# Reshaping a nanobody against the flagellar protein FlhE

A tryptophan lies on a strand of FlhE, a flagellar protein from Pseudomonadaceae, with arginines and proline-bearing loops nearby. This was the site addressed by a 121-residue nanobody, which was altered step by step. Each variant was compared with the parent sequence, meaning the best design up to that point. All structures and effects on binding came from computational prediction, and none was measured.

Target sequence: MPGRERASVPLQPPDLARERRLAEVRWRFSLAPSAQVRAWLCHPQRCIELPHNWGRSDALTGLDAGQPLWFRFRLAPRAEPQPVGAIELIVEYR

Starting nanobody: QVQLQESGGGLVQPGGSLRLSCAASGRTFSIDAASWFRQAPGKEREFVAVAIFSSGSTFYADSVQGRFTVSRDDAKNTVYLQMNSLKPEDTAVYYCAIYVDLNEIPGDWYWGQGTQVTVSA

Co-folded model of the target and the binder:
Amino acid sequence: MPGRERASVPLQPPDLARERRLAEVRWRFSLAPSAQVRAWLCHPQRCIELPHNWGRSDALTGLDAGQPLWFRFRLAPRAEPQPVGAIELIVEYR
Amino acid sequence: QVQLQESGGGLVQPGGSLRLSCAASGRTFSIDAASWFRQAPGKEREFVAVAIFSSGSTFYADSVQGRFTVSRDDAKNTVYLQMNSLKPEDTAVYYCAIYVDLNEIPGDWYWGQGTQVTVSA
Repeated sequence: MPGRERASVPLQPPDLARERRLAEVRWRFSLAPSAQVRAWLCHPQRCIELPHNWGRSDALTGLDAGQPLWFRFRLAPRAEPQPVGAIELIVEYR
Repeated sequence: QVQLQESGGGLVQPGGSLRLSCAASGRTFSIDAASWFRQAPGKEREFVAVAIFSSGSTFYADSVQGRFTVSRDDAKNTVYLQMNSLKPEDTAVYYCAIYVDLNEIPGDWYWGQGTQVTVSA
């Protein structure tokens, strides 16, 4: 299934994130109305599946915030290629 | 089931080099990302490096930037950590983790059991 998955460019953590831990993350991305795409938000030791094109989760809480985060997208079987746009991530630290 | 085997650790003098290997076996798959972590006695596990092969991006901990390099050999399902200019502070058990996409199952992170690296005069 090569070519049916994409990763976003890793989001470089800001200097403020050093020695901090992740708390809640909030995400948003745009899909075409008929899109059949699964999405994940990944950290170097854990990925979480994102059930909607926007939302929030505390499932990464406690992980090192100084490490990069990135999105991973996968087309459903038989789905047409779909663009993913307007990717936004808001990270809370603790 | 995906099984990982680290190798290439050992005893080396300061300034030396080692290349760690992380060979994946089991089902046919592609490696989408690989991470290396290390743990010295009495310390918490520390991030070393991550390569995200699908985007071509790499990220290294400050303590190893410019000395360590992550790579892979797709034909061998193997990920490498090239470690140059080794210091006593690099002494630790090194763990690899790989993110593997199993066509019929959502991808997941798989972890090795570790290989010891000792840098001592």

Residues are numbered sequentially along each chain, not by an antibody scheme, and substitutions always refer to the binder. In the starting model, the binder's CDR2 lay against target Pro10 and Trp70, its framework covered target Pro44 and Gln45, and aspartates in CDR1 and CDR3 paired with target Arg72 and Arg74.

## Step 1: Ile52Leu/Phe59Tyr

As for Ile52Leu/Phe59Tyr, the binder was predicted to end up binding far worse. In CDR2, Ile52 had packed against target Pro10 and Trp70, and Phe59 against target Gln12, Pro13 and Pro68. The variant could not be placed reliably, so there were no new contacts to show whether the altered branching or the added hydroxyl was responsible. The starting sequence remained the parent.

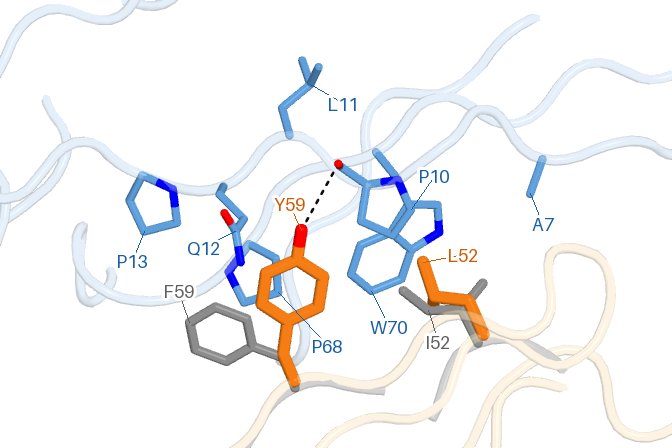
Ile52Leu/Phe59Tyr near target Pro10, Pro13, Pro68 and Trp70, with old side chains in gray, new ones in orange and target residues in blue. The close-ups each come from a single predicted structure, whose polar contacts are dashed; a bond that most other predictions lack is treated as absent in the text.

## Step 2: Glu104Asp/Trp109Pro

Introduced into the binder, Glu104Asp/Trp109Pro improved the predicted affinity. CDR3 position 104 made no lasting contact in either form. Trp109 had covered target Pro44, Gln45, Arg46 and Trp70, whereas proline touched only Gln45. Meanwhile, binder Tyr99 gained packing on target Trp70 and hydrogen bonds to the backbone of His43 and Arg46, although binder Asn103 lost its bond to target Arg74. Removing the bulky indole may have let Tyr99 settle in, but neither substitution was tested alone. Both were carried forward.

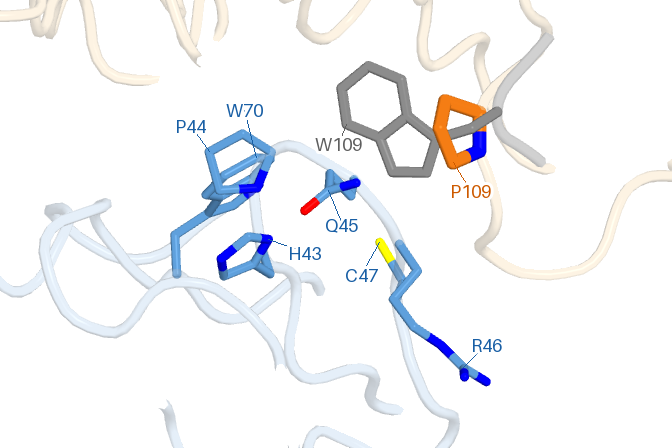
Trp109Pro beside target Pro44, Gln45, Arg46 and Trp70.

## Step 3: Asp32Asn

For the Asp32Asn variant, the modelled interface bound better. In CDR1, Asp32 had formed a salt bridge with target Arg72 while sitting close to the like charge of target Glu5. Asparagine gave up the bridge and hydrogen-bonded to Glu5, and binder Ala33 gained contact with target Trp70. Relief of repulsion probably outweighed the lost ion pair, which shows why a salt bridge must be judged together with its neighbours. Asn32 joined the parent sequence.

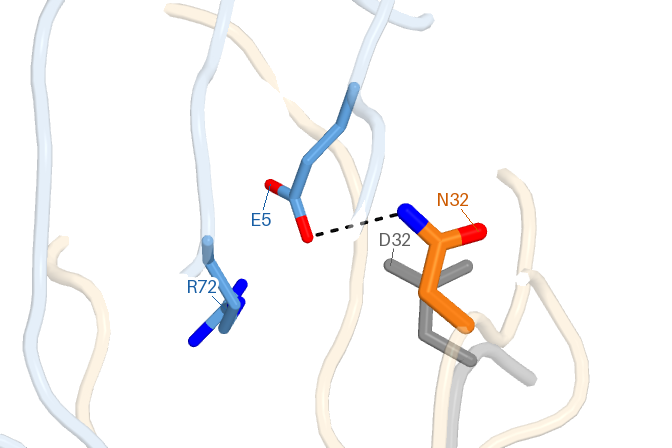
Asp32Asn with target Glu5 and Arg72.

## Step 4: Ile52Leu

With Ile52Leu alone, the binder was predicted to bind worse. Leucine still reached target Pro10 and Trp70, but binder Ala33, Tyr99 and Val100 lost contacts with target Trp70, Cys42 and Arg74, respectively. Isoleucine branches nearer the backbone than leucine, and that shape may have seated the surrounding loops better. Ile52 stayed.

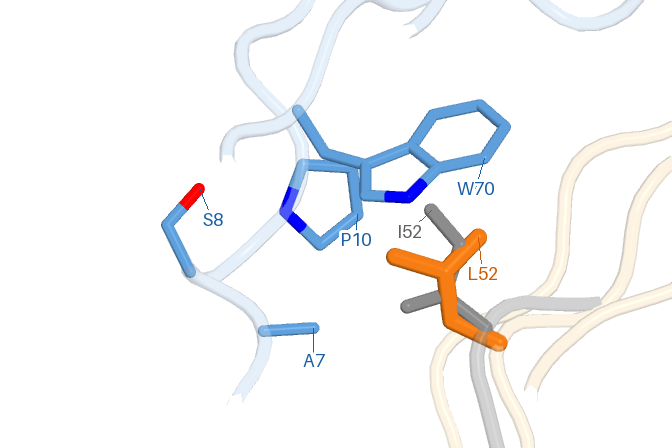
Ile52Leu next to target Pro10 and Trp70.

## Step 5: Ser35Tyr/Asn103Gln

Ser35Tyr/Asn103Gln severely compromised the predicted affinity. Ser35 in CDR1 had touched target Pro44 and hydrogen-bonded to its backbone, while the backbone of Asn103 in CDR3 had bonded to target Arg38. No dependable complex emerged for the variant. A tyrosine ring might have crowded Pro44, though the glutamine could also have contributed. The pair was discarded.

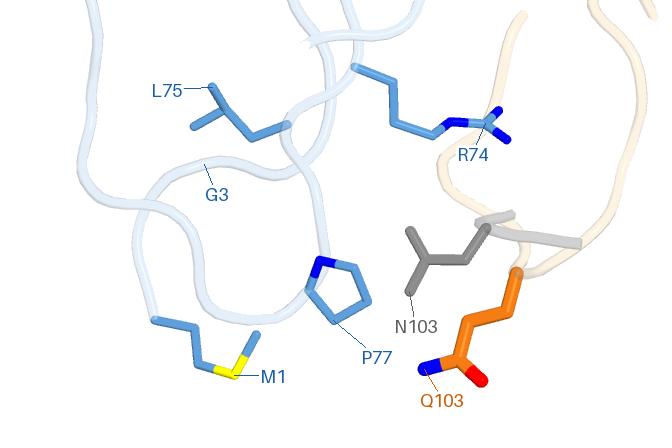
Asn103Gln near target Arg74, Leu75 and Pro77.

## Step 6: Ser57Ile/Pro109Glu

For the Ser57Ile/Pro109Glu variant, the interface was computed to bind far worse. Ser57 in CDR2 had rested on target Pro10, and Pro109 on target Gln45 and Arg46. The model found no convincing arrangement afterwards. Added bulk at 57 and lost loop rigidity at 109 were both plausible causes, and the parent sequence was unchanged.

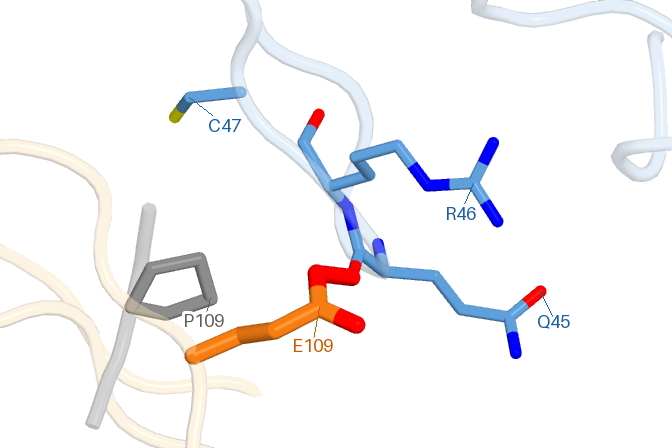
Pro109Glu beside target Gln45, Arg46 and Cys47.

## Step 7: Ser35Ile

As for Ser35Ile, the binder was expected to bind about as well as before. Isoleucine kept the packing on target Pro44 but had no hydroxyl to bond with its backbone. Elsewhere, gains such as binder Phe59 on target Pro13 came with losses such as binder Val50 on target Pro44. The serine hydrogen bond thus appeared dispensable, but with no clear benefit from replacing it, Ser35 was retained.

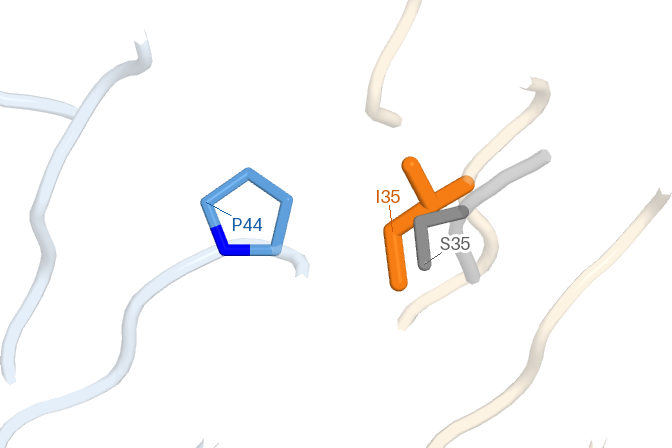
Ser35Ile against target Pro44.

## Step 8: Tyr99Arg/Asn103Gln

Introduced into the binder, Tyr99Arg/Asn103Gln lowered the predicted affinity. Tyr99 in CDR3 had packed on target Cys42, Pro44, Cys47, Trp70 and Arg72. Arginine preserved its hydrogen bonds to the backbone of target His43 and Pro44, but lost much of that packing and brought a positive charge close to Arg72. Gln103 also lacked the contacts of Asn103. Charge repulsion was a reasonable explanation, though not an isolated one. Neither substitution was kept.

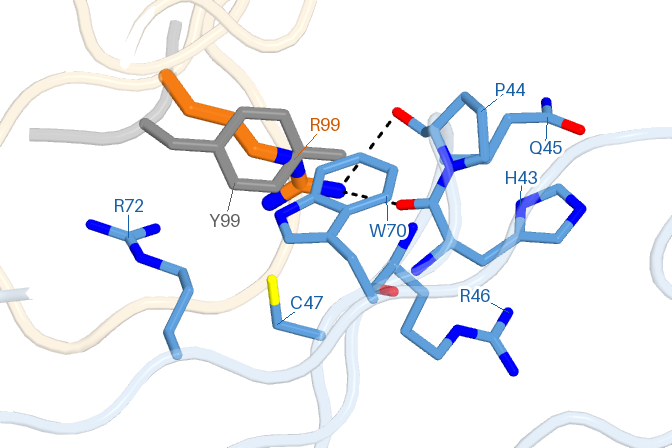
Tyr99Arg among target His43, Pro44, Cys47, Trp70 and Arg72.

## Step 9: Ala33Glu/Ile105Ser

For the Ala33Glu/Ile105Ser variant, the modelled interface bound better. Ala33 in CDR1 had merely packed on target Trp70. Glutamate kept that contact, hydrogen-bonded to the tryptophan and formed a salt bridge with target Arg72. In CDR3, Ser105 lost the backbone bond that Ile105 had made to target Arg74.

The binder also shifted. Its Ser35 and Val50 left target Pro44, framework Phe37 and Phe47 gained target Gln67 and Pro68, and its Ser54 bonded to the backbone of target Ala7. A carboxylate suits both an indole NH and an arginine, making Glu33 the likelier contributor, but the substitutions arrived together. Both entered the parent sequence.

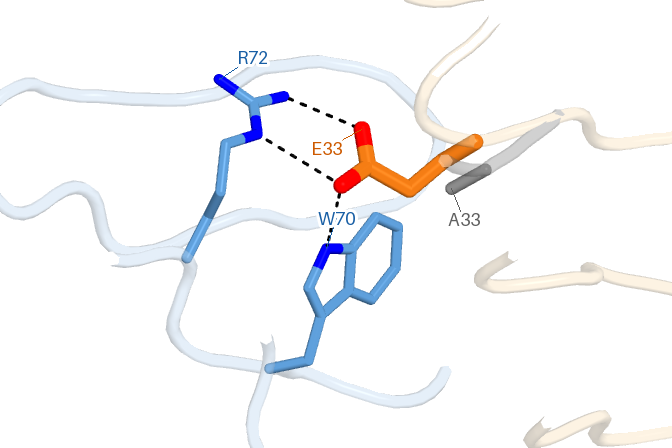
Ala33Glu with target Trp70 and Arg72.

## Step 10: Asp101Tyr/Pro109Asn

With Asp101Tyr/Pro109Asn, the binder was predicted to bind far worse. Asp101 in CDR3 had only grazed target Glu5 and Arg74, whereas tyrosine packed on target Trp40, Arg72 and Arg74. Asn109 traded proline's contact with target Gln45 for a hydrogen bond to the Pro44 backbone. However, binder Phe37, Phe47 and Ser54 lost the contacts gained in step 9. The local additions may have come at the expense of the overall fit, and the pair was dropped.

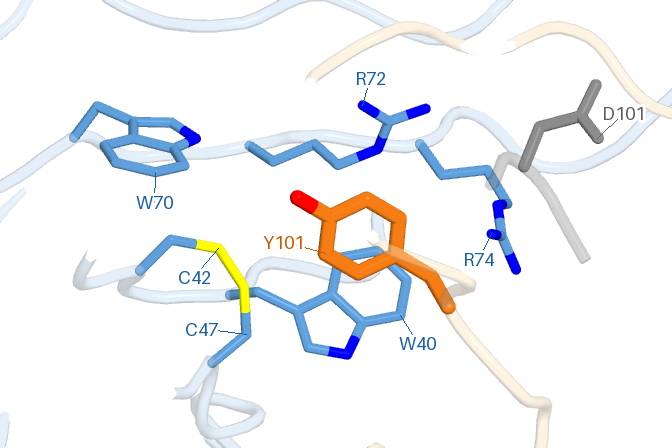
Asp101Tyr near target Trp40, Arg72 and Arg74, with the old binder laid onto the new pose.

## Step 11: Asn32Phe

Asn32Phe left the predicted affinity essentially conserved. The hydrogen bond from Asn32 to target Glu5 gave way to ring packing against Glu5 and Arg72. Since two very different neutral residues performed alike, the benefit in step 3 probably came more from removing a charge than from adding a bond. The parent sequence kept Asn32.

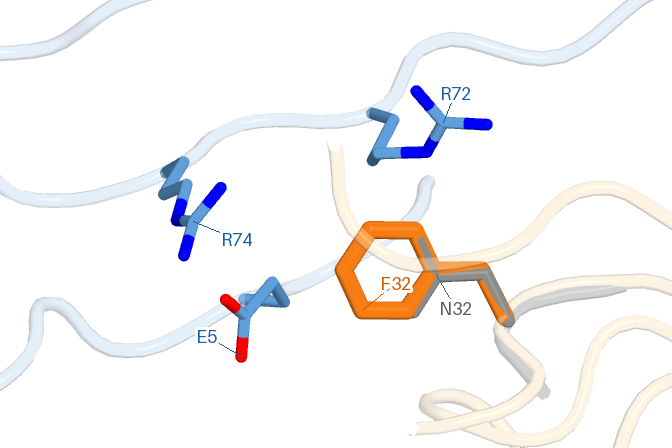
Asn32Phe near target Glu5, Arg72 and Arg74.

## Step 12: Ile52Phe/Tyr99Leu

For the Ile52Phe/Tyr99Leu variant, the interface was computed to bind far worse, and no trustworthy pose was found. Binder Ile52 and Tyr99 had both touched target Trp70, and Tyr99 had bonded to the backbone of target His43, Arg46 and Cys47. Leucine has no polar side-chain group for such bonds, and phenylalanine may have been too large beside target Pro10. Their shares could not be separated, and both were rejected.

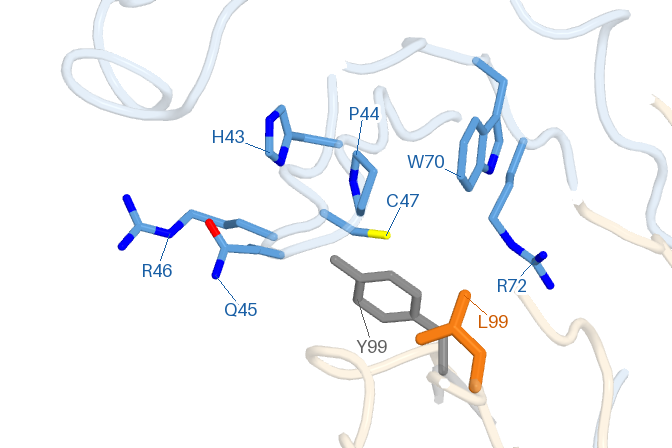
Tyr99Leu among target His43, Pro44, Arg46, Cys47 and Trp70.

## Step 13: Phe59Tyr/Gly107Leu

As for Phe59Tyr/Gly107Leu, the binder was expected to bind about as well as before. Tyr59 reproduced the packing of phenylalanine on target Pro10, Gln12, Pro13 and Pro68. In CDR3, Leu107 kept glycine's backbone-to-backbone hydrogen bond with target Cys47 and added packing on Cys47 and Ile48. Tyrosine therefore looked tolerable here, casting more suspicion on Leu52 in step 1, although the parent had since changed. Neither substitution was adopted.

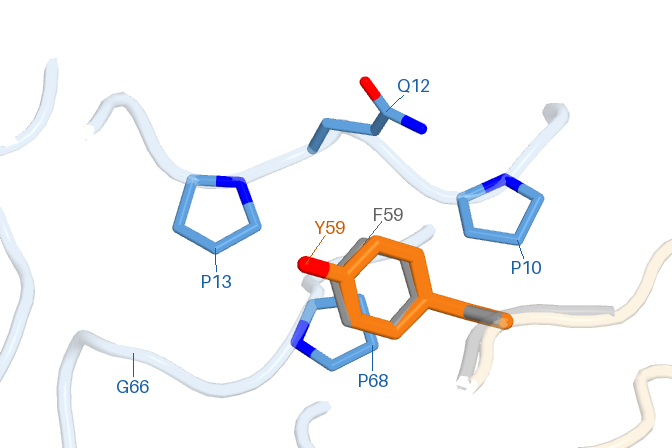
Phe59Tyr against target Pro10, Gln12, Pro13 and Pro68.

## Step 14: Ser35Tyr/Asp101Glu

Introduced into the binder, Ser35Tyr/Asp101Glu sharply reduced the predicted affinity. Ser35 had been only marginally in contact with target Pro44, as had Asp101 with target Glu5 and Arg74, yet the variant had no reliable placement. Tyr35 had now accompanied this result with two different partners, suggesting room for isoleucine but not for a large ring. The parent sequence stood.

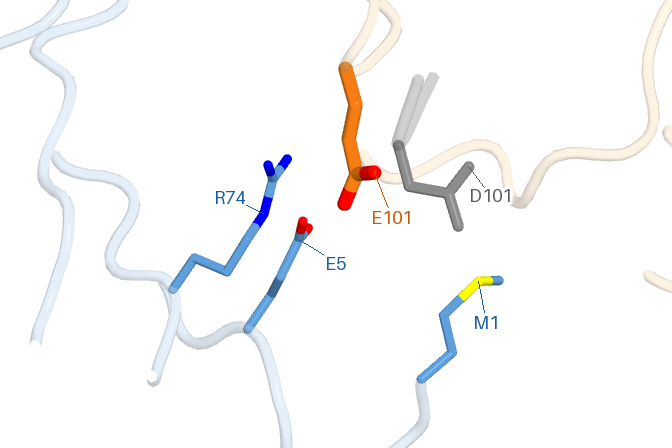
Asp101Glu near target Glu5 and Arg74, with the variant laid onto the earlier design's pose.

## Step 15: Asn32Asp/Glu33Ala

For the Asn32Asp/Glu33Ala variant, which restored two starting residues, the modelled interface bound worse. Asp32 regained the salt bridge with target Arg72 but again approached target Glu5, and Ala33 could only pack on target Trp70. The contacts gained by binder Phe37, Phe47 and Ser54 in step 9 vanished even though Ser105 remained. The acid was apparently better placed at 33 than at 32, and Asn32 and Glu33 were retained.

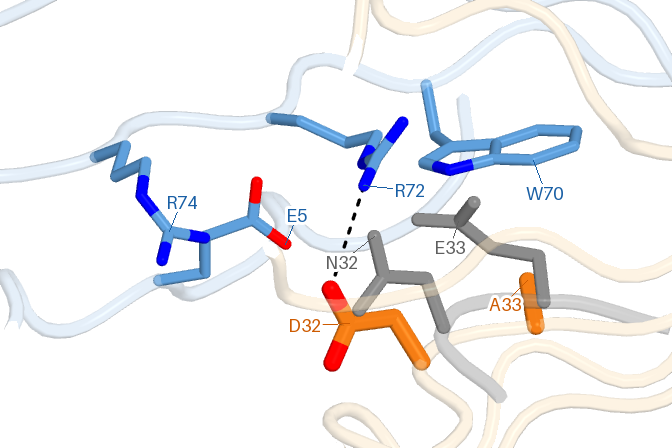
Asn32Asp/Glu33Ala with target Glu5, Trp70 and Arg72.

## Step 16: Phe59Asn

With Phe59Asn, the binder was predicted to end up binding far worse. Asparagine hydrogen-bonded to target Gln12 and still touched Pro68, but lost the packing on Pro10 and Pro13. Farther away, binder Tyr99 lost its bonds to the backbone of target His43 and Arg46. Aromatic rings stack well on prolines, and a small amide probably could not span this patch as phenylalanine and tyrosine had. Phe59 stayed.

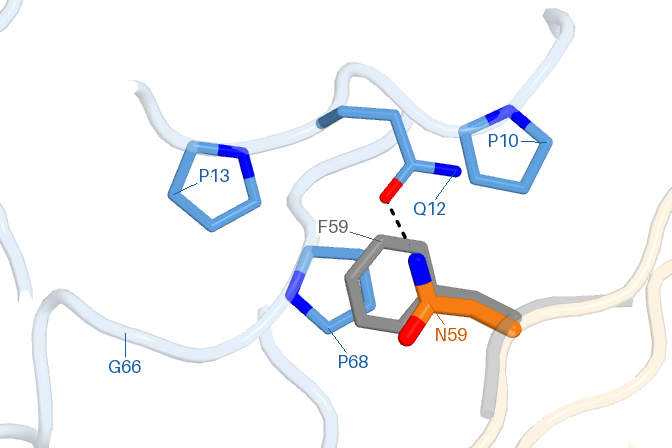
Phe59Asn near target Pro10, Gln12, Pro13 and Pro68.

## Step 17: Ser30Thr/Ser57Gly

Ser30Thr/Ser57Gly gave an improved predicted affinity. CDR1 position 30 had no persistent contact before or after. Ser57 had packed on target Pro10, whereas glycine only brushed Val9 and Pro10. Nearby, binder Ser55 gained a hydrogen bond to the backbone of target Ser8 and packing on Val9, while binder Asn32 exchanged its bond to target Glu5 for packing. Glycine may have let CDR2 lie closer to the target, though a role for Thr30 could not be excluded. Both were kept.

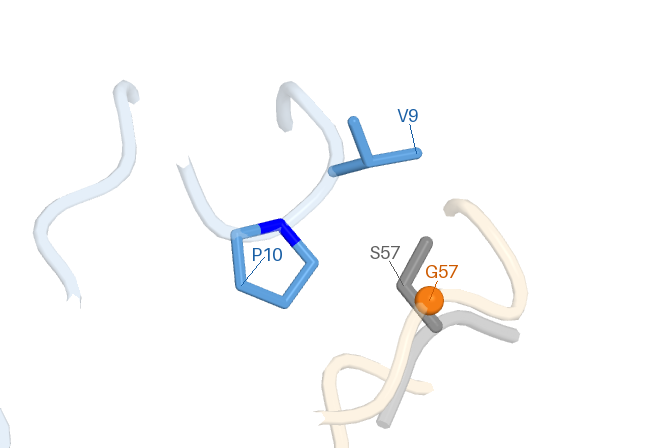
Ser57Gly beside target Val9 and Pro10.

## The resulting design

The step 17 variant was the best overall, with a confidently modelled interface and far better predicted binding than the starting nanobody. It carried Ser30Thr/Asp32Asn/Ala33Glu/Ser57Gly/Glu104Asp/Ile105Ser/Trp109Pro.

Final nanobody: QVQLQESGGGLVQPGGSLRLSCAASGRTFTINEASWFRQAPGKEREFVAVAIFSSGGTFYADSVQGRFTVSRDDAKNTVYLQMNSLKPEDTAVYYCAIYVDLNDSPGDPYWGQGTQVTVSA

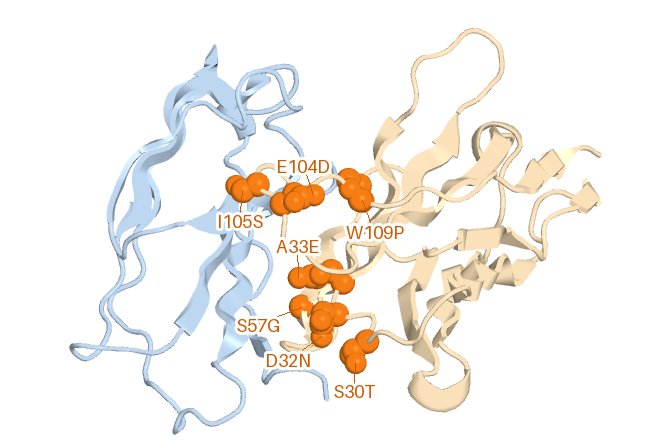
The final complex, with the target in pale blue, the binder in pale orange and the side chains that differ from the start as orange spheres.

## What FlhE wants from a binder

The predictions favored a binder built around target Trp70 and the neighbouring prolines. They supported isoleucine at binder position 52 against target Pro10 and Trp70, an aromatic ring at 59 across the proline patch, and tyrosine at 99 bonding to the target backbone from His43 to Arg46. Glutamate at 33 suited target Trp70 and Arg72, alongside a neutral residue at 32 near target Glu5. Framework Phe37 and Phe47, and salt bridges from binder Asp62 and Asp108 to target Arg18 and Arg46, also featured in the final model but were never varied.

Glycine at 57 and proline at 109 were favored too, though only within paired substitutions. The clearest things to avoid were aspartate at 32, leucine at 52 and a small amide at 59, with less direct evidence against tyrosine at 35 and a positive charge at 99. Overall, the predictions rewarded well-placed charge and a close fit of the loops more than extra side-chain bulk.